The target, the UPF0122 protein GX755_01120 from a Syntrophomonadaceae bacterium, presents a chemically mixed site. Hydrophobic side chains and exposed backbone groups on its helices lie beside an acidic stretch near the C-terminus. A binder has to cover the nonpolar surface while compensating the polar groups it takes away from water.

Target sequence: MEKVSRMALLLDFYGGLLTDKQRRVFELYYDHNLSLGEIAEECRISRQAVHDLLKRSEKSLESYELRLGLLDKFQRNQRKIKEALNWLKTLPQDGQGVETIDRISNLLYEIMDVEDDSHRV

Starting minibinder, 67 residues: MKSFEERYKDSIRKQIRKYLKEVEKDPEFPPNQFEKIVEYLKDPDASVKALLGALYYMKYFLEERRQ

Here is the predicted structure of the unmutated complex.
Amino acid sequence: MEKVSRMALLLDFYGGLLTDKQRRVFELYYDHNLSLGEIAEECRISRQAVHDLLKRSEKSLESYELRLGLLDKFQRNQRKIKEALNWLKTLPQDGQGVETIDRISNLLYEIMDVEDDSHRV
Amino acid sequence: MKSFEERYKDSIRKQIRKYLKEVEKDPEFPPNQFEKIVEYLKDPDASVKALLGALYYMKYFLEERRQ
Repeated sequence: MEKVSRMALLLDFYGGLLTDKQRRVFELYYDHNLSLGEIAEECRISRQAVHDLLKRSEKSLESYELRLGLLDKFQRNQRKIKEALNWLKTLPQDGQGVETIDRISNLLYEIMDVEDDSHRV
Repeated sequence: MKSFEERYKDSIRKQIRKYLKEVEKDPEFPPNQFEKIVEYLKDPDASVKALLGALYYMKYFLEERRQ
């Protein structure tokens, strides 16, 4: 997984466990795409302090994931749901089973959407 | 008329309330983390991911204390 995407997901799971300062700086960098200089200006601290806060925040988020494994579990579940949807596409679309296939597919999409709710926070 | 997502969040919130009562009794549980978890519980817009993070943090804290 690409680092920026990984950090955004870790923030979604564990951001509430960071200090308010860590969370603010992390959100500005990873969610709002501000540069270190822009964050430094916004938060009225040095660029070095922003860099240090980001590094400490990354370390904390990775430490939580090492212990709790919620991102790994989320990714495994998403892969399984996608695999199930792909298997459903291999079934005959000749009318007898199509309603059942559609109902199962809709349930799987609903489950996948609930778990991937990062844009609703 | 609750959606599937809202029913799922309510289930997680119920578990969070249960574990908050247990960690509240433990003086080693960080007060700042307790306060932040209570904020998430009260926030109707808290994400599924955030609620799970709070829940699992408390679960593993309590499991570690038993060992």

Binder helix 1 lies against target E110, I111 and V114, helix 2 meets the region from target G16 to R23, and helix 3 reaches from target D12 and F13 to R67 and L68. Each variant is made from the incumbent, the best design so far. All structures and binding outcomes here are computed predictions, not measurements.

## Variant 1: D45L

As a result of D45L, predicted affinity holds about level. Binder D45 sits in a loop and only grazes target V121, and leucine finds no lasting contact. The position appears peripheral, and the starting design remains the incumbent.

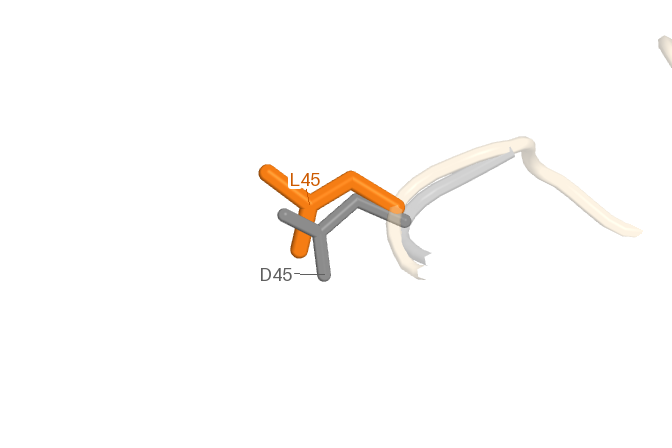
D45L, with the old side chain gray and the new one orange; target residues, blue in the close-ups, are too distant to be drawn here. In every panel, a dashed line is a polar contact in that particular model; the text follows the consensus of the predictions, so the two can differ.

## Variant 2: F4Q/Y60T/F61A

Against the incumbent, the F4Q/Y60T/F61A variant loses heavily on predicted affinity. Binder F4 normally rests on target E110, I111 and V114, and binder Y60 on target R67 and L68, while binder F61 has no consistent partner. The variant cannot be placed reliably. Lost aromatic packing is a plausible cause, though no substitution is isolated.

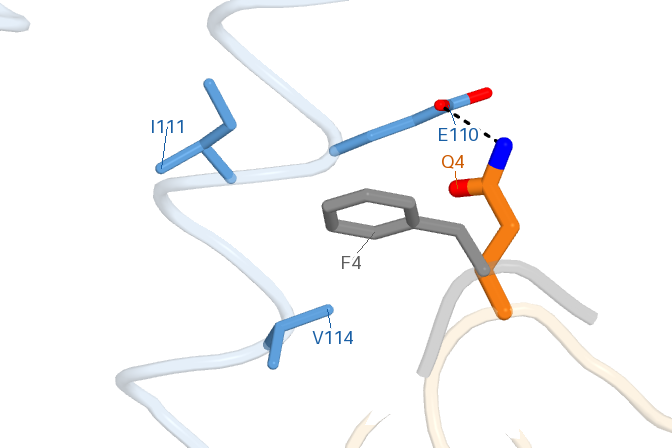
F4Q with target E110, I111 and V114.

## Variant 3: K36W/A50L/L52E

Here is the call for K36W/A50L/L52E: predicted binding is sharply down. In the incumbent, K36 forms a salt bridge with target D20 and hydrogen-bonds to the target L18 backbone. Binder A50 bonds backbone to backbone with target D12, and binder L52 brushes target L70. No dependable pose emerges, perhaps because bulkier side chains obstruct these close approaches.

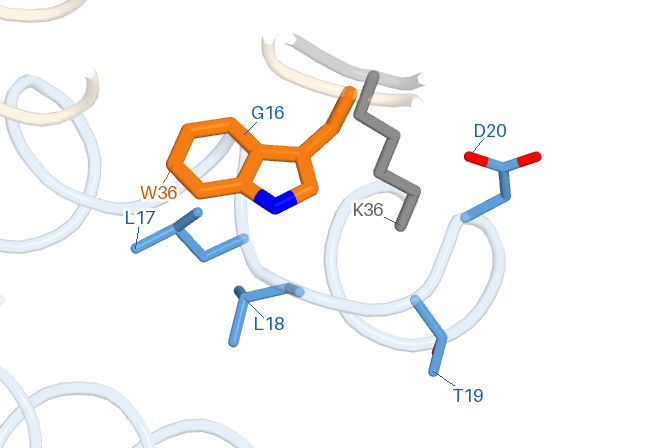
K36W, laid onto the earlier design's pose, with target G16 through D20.

## Variant 4: K9F/D45G/S47A

With K9F/D45G/S47A, the design is predicted to be a far looser binder than the incumbent. The original residues only skim the target: K9 at target D117, D45 at target V121, and S47 at target D12 and D117. Such light contacts do not explain why the variant lacks a credible pose.

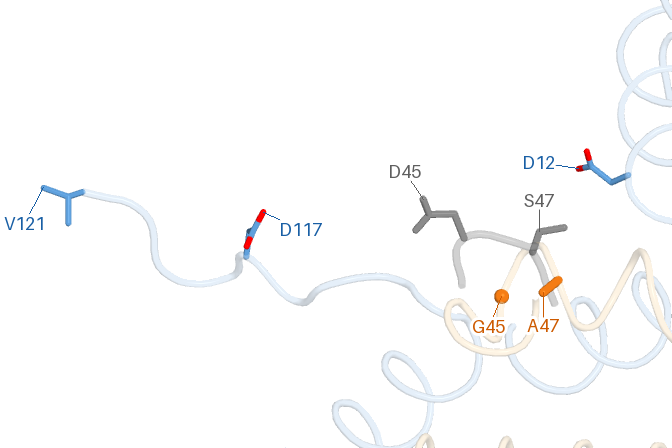
S47A and D45G with target D12, D117 and V121.

## Variant 5: Y40W

The Y40W variant's modelled grip on the target is looser than before. On binder helix 2, Y40 lies against target G16 and hydrogen-bonds to its backbone and to target R23. Tryptophan is larger and has no hydroxyl, so it probably cannot reproduce that arrangement, although the pose is too uncertain to confirm this.

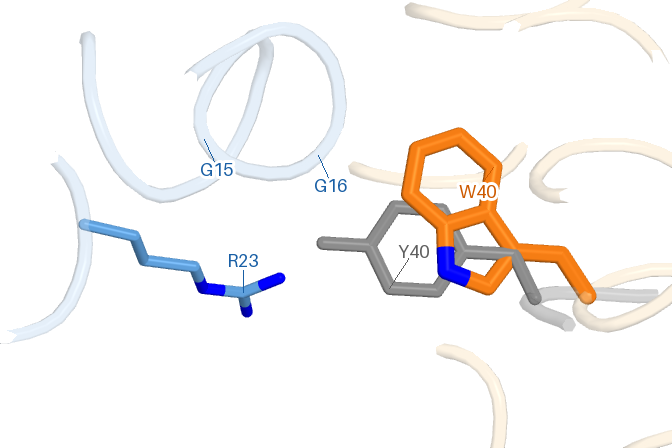
Y40W with target G15, G16 and R23.

## Variant 6: E5K

E5K is predicted to strengthen binding to the target. On binder helix 1, E5 pairs with target R120 but also sits near the like charge of target D117. Lysine keeps the packing on target V114 and trades the R120 pairing for a salt bridge to D117. Binder K9 now bridges to D117 too, and binder S47 settles against target D117 and S118. Turning repulsion into attraction seems to draw the acidic tail in. This variant becomes the incumbent.

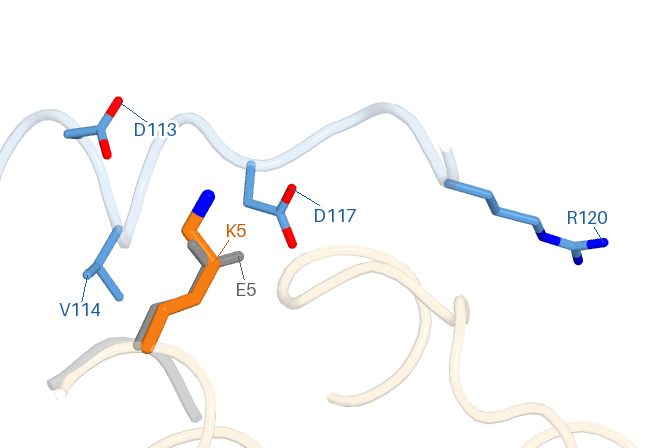
E5K with target D113, V114, D117 and R120.

## Variant 7: F4Y/Y56E/Y57F

As a result of F4Y/Y56E/Y57F, predicted affinity increases greatly. Binder Y4 still meets target E110 and V114, and binder E56 still meets target L70. On helix 3, F57 keeps target L17 and Y64 and adds L68. Elsewhere, binder K36 exchanges its bond to the target L18 backbone for packing on target G16.

Removing a hydroxyl at position 57 may suit the largely nonpolar patch, since burying a polar group is costly, but any of the substitutions could be responsible. All three are carried forward.

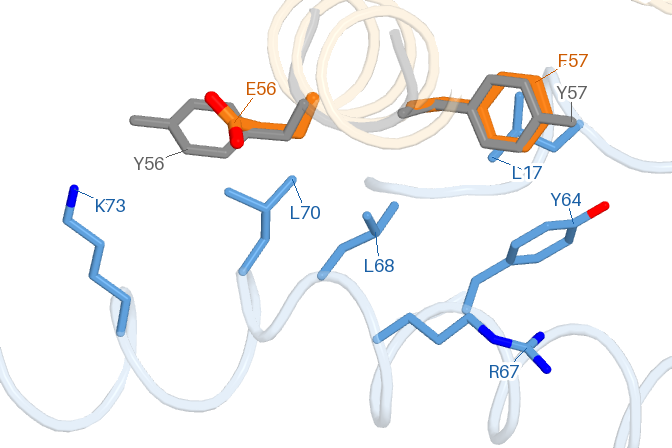
Y57F and Y56E with target L17, Y64, R67, L68, L70 and K73.

## Variant 8: N32L

Against the incumbent, the N32L variant loses on computed affinity. N32 on binder helix 2 has no regular partner, whereas leucine reaches target T19. Binder K36 and Y40 gain polar contacts with target D20 and R23, but packing is lost between K36 and target G16, and between binder K49 and target D116. The new contacts apparently do not repay the rearrangement.

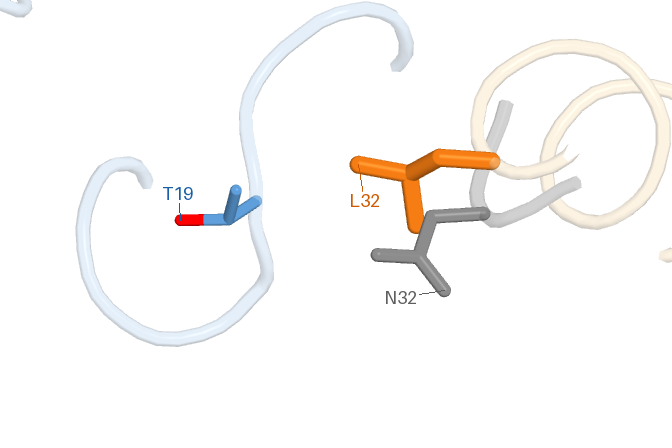
N32L with target T19.

## Variant 9: K49P/L52Q/M58Q

For K49P/L52Q/M58Q, expected binding is far down. At the start of binder helix 3, K49 lies against target D12, F13 and F74, and engages target D116 through a salt bridge and a backbone hydrogen bond. Proline keeps D12 and F13 and touches target D117, but has no charge or hydrogen-bond donor. Binder S47 also lets go of the tail. Positions 52 and 58 contribute little contact either way, which makes K49P the likeliest cause without proving it.

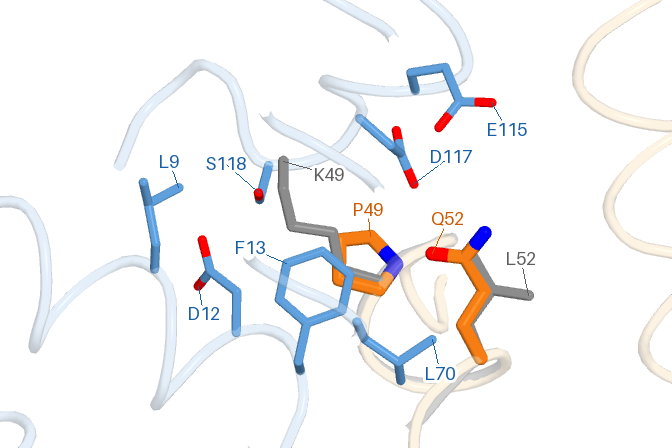
K49P and L52Q with target residues including D12, F13, L70 and D117.

## Variant 10: K36R/V48P/Y60F

K36R/V48P/Y60F yields a design predicted to bind more loosely than the incumbent. Binder R36 gains a salt bridge to target D20 and bonds to the target G16 and L18 backbones, while binder F60 retains target R67 and L68. Proline, which has no amide hydrogen, loses the backbone bond from binder V48 to target D117, and binder K9 and S47 lose tail contacts as well. Those losses may outweigh the gains.

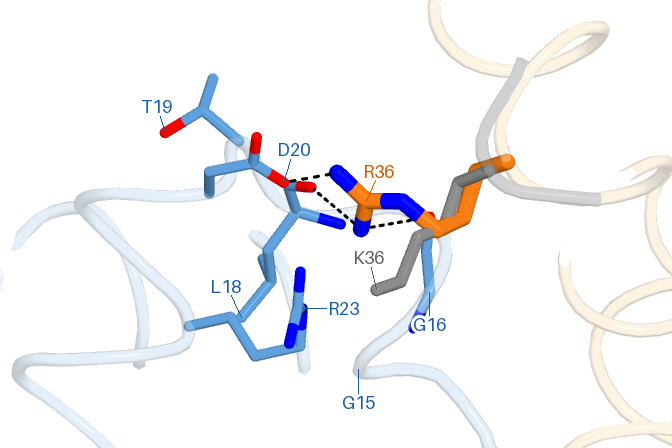
K36R with target residues including G16, L18, D20 and R23.

## Variant 11: Y4D/K36M/V48I

The Y4D/K36M/V48I variant's predicted grip is much looser than before. Binder M36 and I48 largely preserve their predecessors' contacts. Binder D4, however, gives up packing on target E110 and V114 and puts a negative charge beside E110. Binder K5 and K9 both lose their salt bridges to target D117. An acid facing this acidic surface is the main suspect.

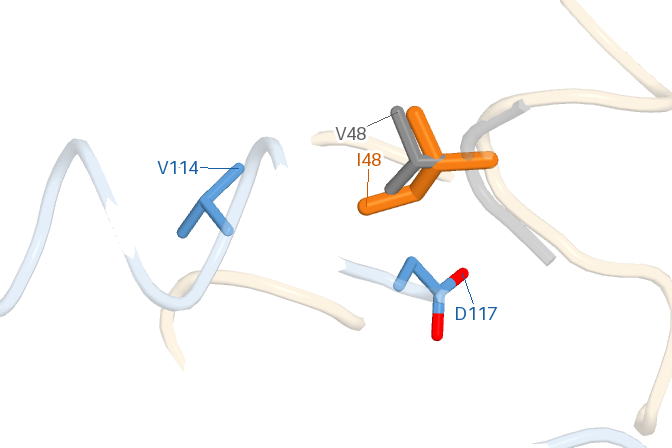
V48I with target V114 and D117.

## Variant 12: K49R/A50S/F57Y

K49R/A50S/F57Y greatly weakens modelled binding, and no trustworthy pose results. The substitutions alter the lysine that pairs with target D116, the alanine beside target D12, and the ring against target L17, Y64 and L68. Each looks conservative but adds bulk or polarity at a close contact. Their separate effects are unknown.

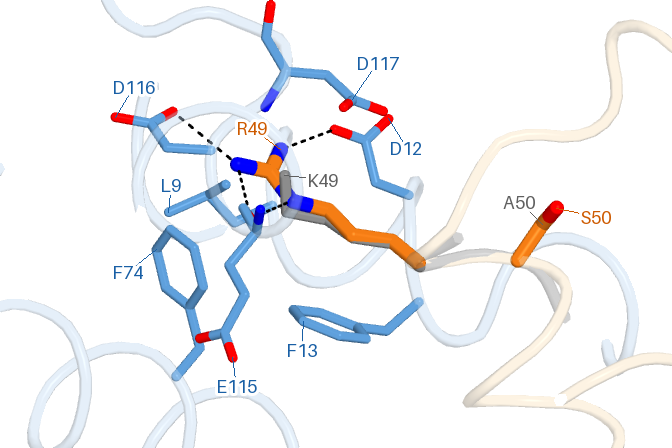
K49R and A50S with target residues including D12, F13, F74 and D116.

## Variant 13: Y60F

As a result of Y60F, predicted affinity decreases steeply. The pose shifts, binder residue 60 leaves target R67 and L68, and binder K9 and S47 lose tail contacts. The hydroxyl may help favor the original placement. Yet it has no identified hydrogen bond to the target, and F60 stays in place in variant 10, so the mechanism is unclear.

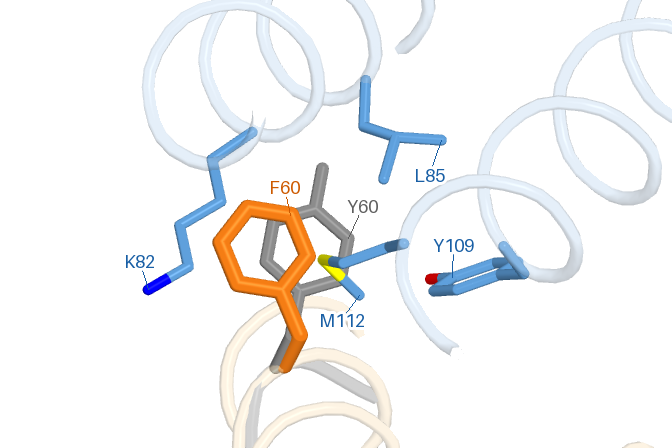
Y60F, with the old binder laid onto the new pose, beside target K82, L85, Y109 and M112.

## Variant 14: L52Q

Against the incumbent, the L52Q variant roughly ties on predicted affinity. Leucine only brushes target L70, and glutamine is similarly marginal against target F13 and L70. This edge of helix 3 seems to tolerate a neutral polar residue. The incumbent stays.

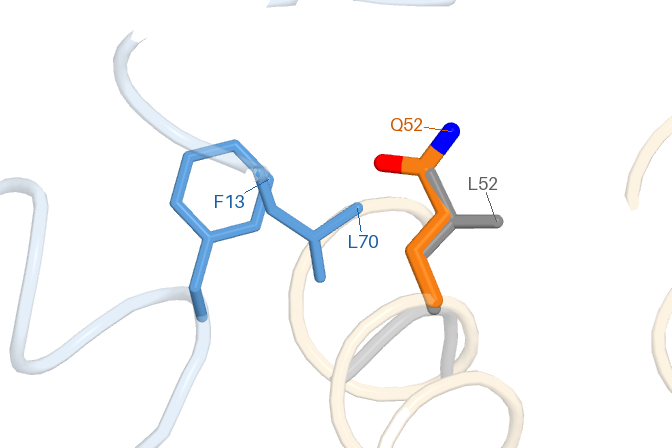
L52Q with target F13 and L70.

## Variant 15: Q33R/A50T/E56W

The call for Q33R/A50T/E56W is that computed binding is sharply down. On binder helix 2, Q33 hydrogen-bonds to target Y64 and the target L17 backbone, while binder A50 and E56 meet target D12 and L70, respectively. Every replacement is larger, so crowding is possible, but the variant has no reliable pose to inspect.

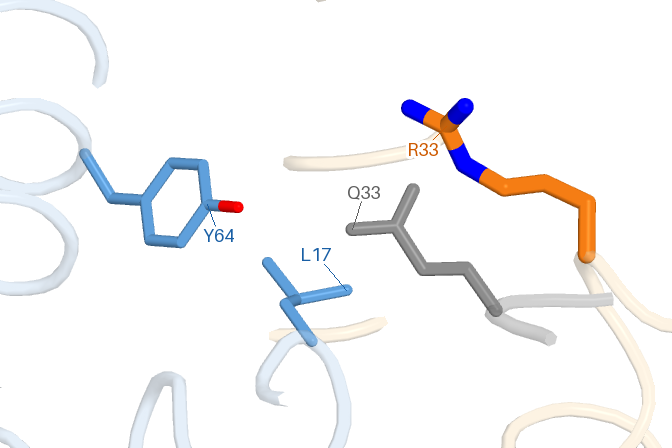
Q33R with target L17 and Y64.

## Variant 16: A50R

With A50R, the design is expected to be a far looser binder than the incumbent. Arginine keeps the backbone bond to target D12 and adds bonds to the target L11 and D12 backbones. Its binder neighbor K49, however, loses its packing and backbone bond with target D116. A small residue at position 50 may be what lets K49 sit well.

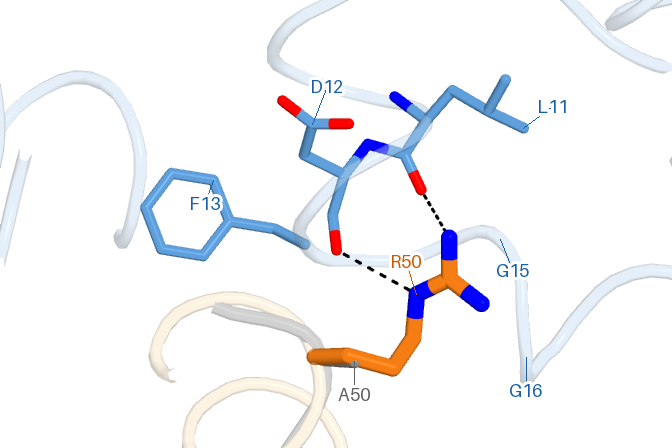
A50R with target L11, D12, F13, G15 and G16.

## Variant 17: Y60V

The Y60V variant's computed grip is looser than before. Valine touches target L68 but not R67, which pairs with binder E64 instead. Reduced coverage may contribute, although a ring alone is not enough: Y60F fares worse still, for reasons the contacts leave open.

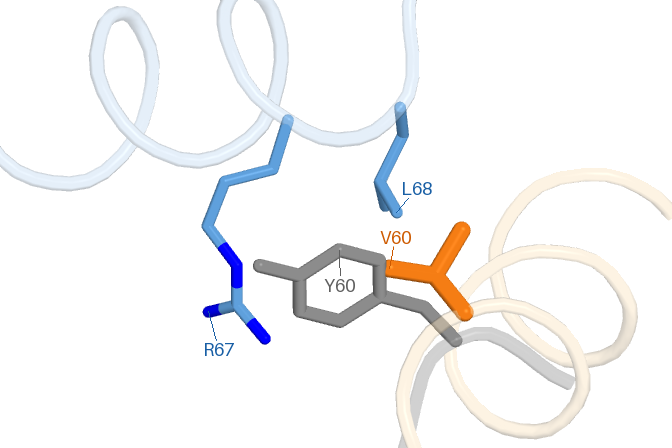
Y60V with target R67 and L68.

## Variant 18: Y8K/K14E/L52Q

Y8K/K14E/L52Q strengthens predicted binding to the target. On binder helix 1, K8 rests on target V114 as the tyrosine does in the incumbent, and position 14 stays out of steady contact. Binder Q52 is marginal, and L52Q alone makes little difference. Another lysine near the acidic stretch may help, but no new salt bridge appears and the contacts do not explain the gain. All three substitutions enter the incumbent.

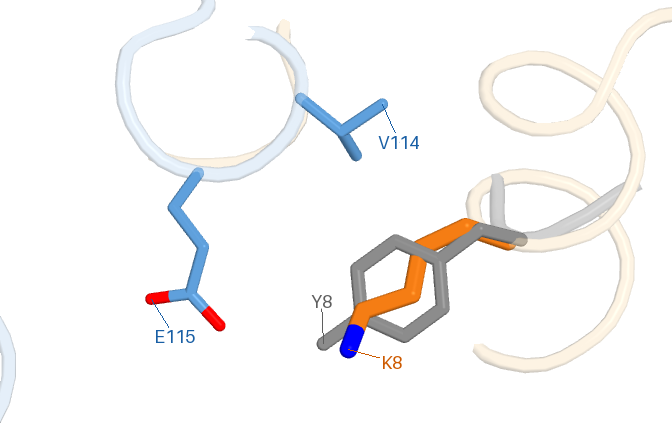
Y8K with target V114 and E115.

## Variant 19: K36Y/E56R/F57W

As a result of K36Y/E56R/F57W, expected affinity falls a long way. In the incumbent, K36 lies against target G16 and R23, E56 against target L70, and F57 against target L17 and Y64. The variant has no convincing placement. Either the bulky rings or the charge reversal could be responsible.

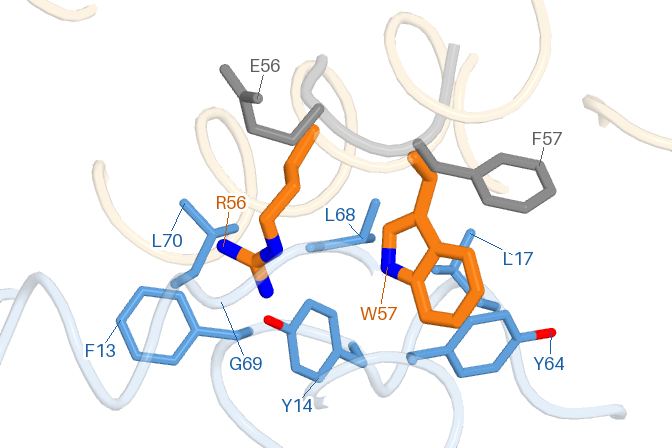
F57W and E56R, laid onto the earlier design's pose, with target residues including L17, Y64, L68 and L70.

## What the target wants

The best design is variant 18, which carries F4Y/E5K/Y8K/K14E/L52Q/Y56E/Y57F. It is predicted to bind far better than the start, with a confidently modelled interface.

Final sequence: MKSYKERKKDSIREQIRKYLKEVEKDPEFPPNQFEKIVEYLKDPDASVKALQGALEFMKYFLEERRQ

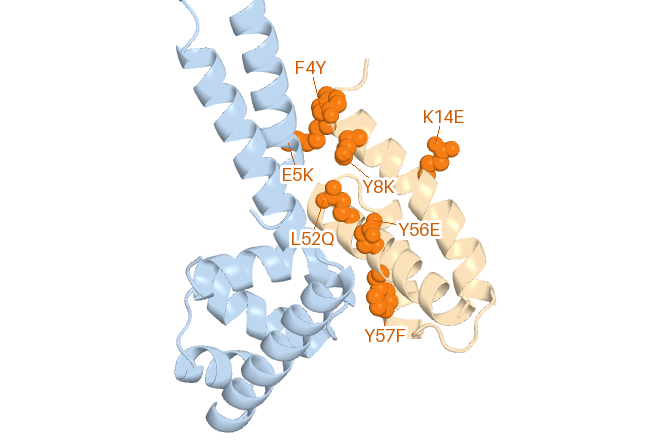
The final complex, with the target pale blue, the binder pale orange and side chains that differ from the start as orange spheres.

On binder helix 1, the predictions favor an aromatic residue at position 4 against target E110, I111 and V114, and lysines at 5 and 9 to pair with target D117. E5K is the only gain traced to a single substitution. Lysine also fits at position 8, whereas acids at 4 or 5 appear unfavorable.

In the middle of the interface, they favor binder S47 and V48 holding the target's tail, K49 spanning target F13 and F74 to reach D116, and a small alanine at 50 beside target D12. Farther along helix 3, the preferred design has phenylalanine at 57 against target L17 and Y64, and specifically tyrosine at 60 against target R67 and L68. On helix 2, binder Q33 and Y40 supply hydrogen bonds to the target backbone at L17 and G16, with binder K36 packed alongside. Binder positions 45 and 52 each tolerate a change of polarity.

The predictions argue against extra bulk at binder positions 40 and 50 and, less directly, against proline at 48 or 49. Above all, they disfavor gaining a local contact at the expense of the network around target D116 and D117.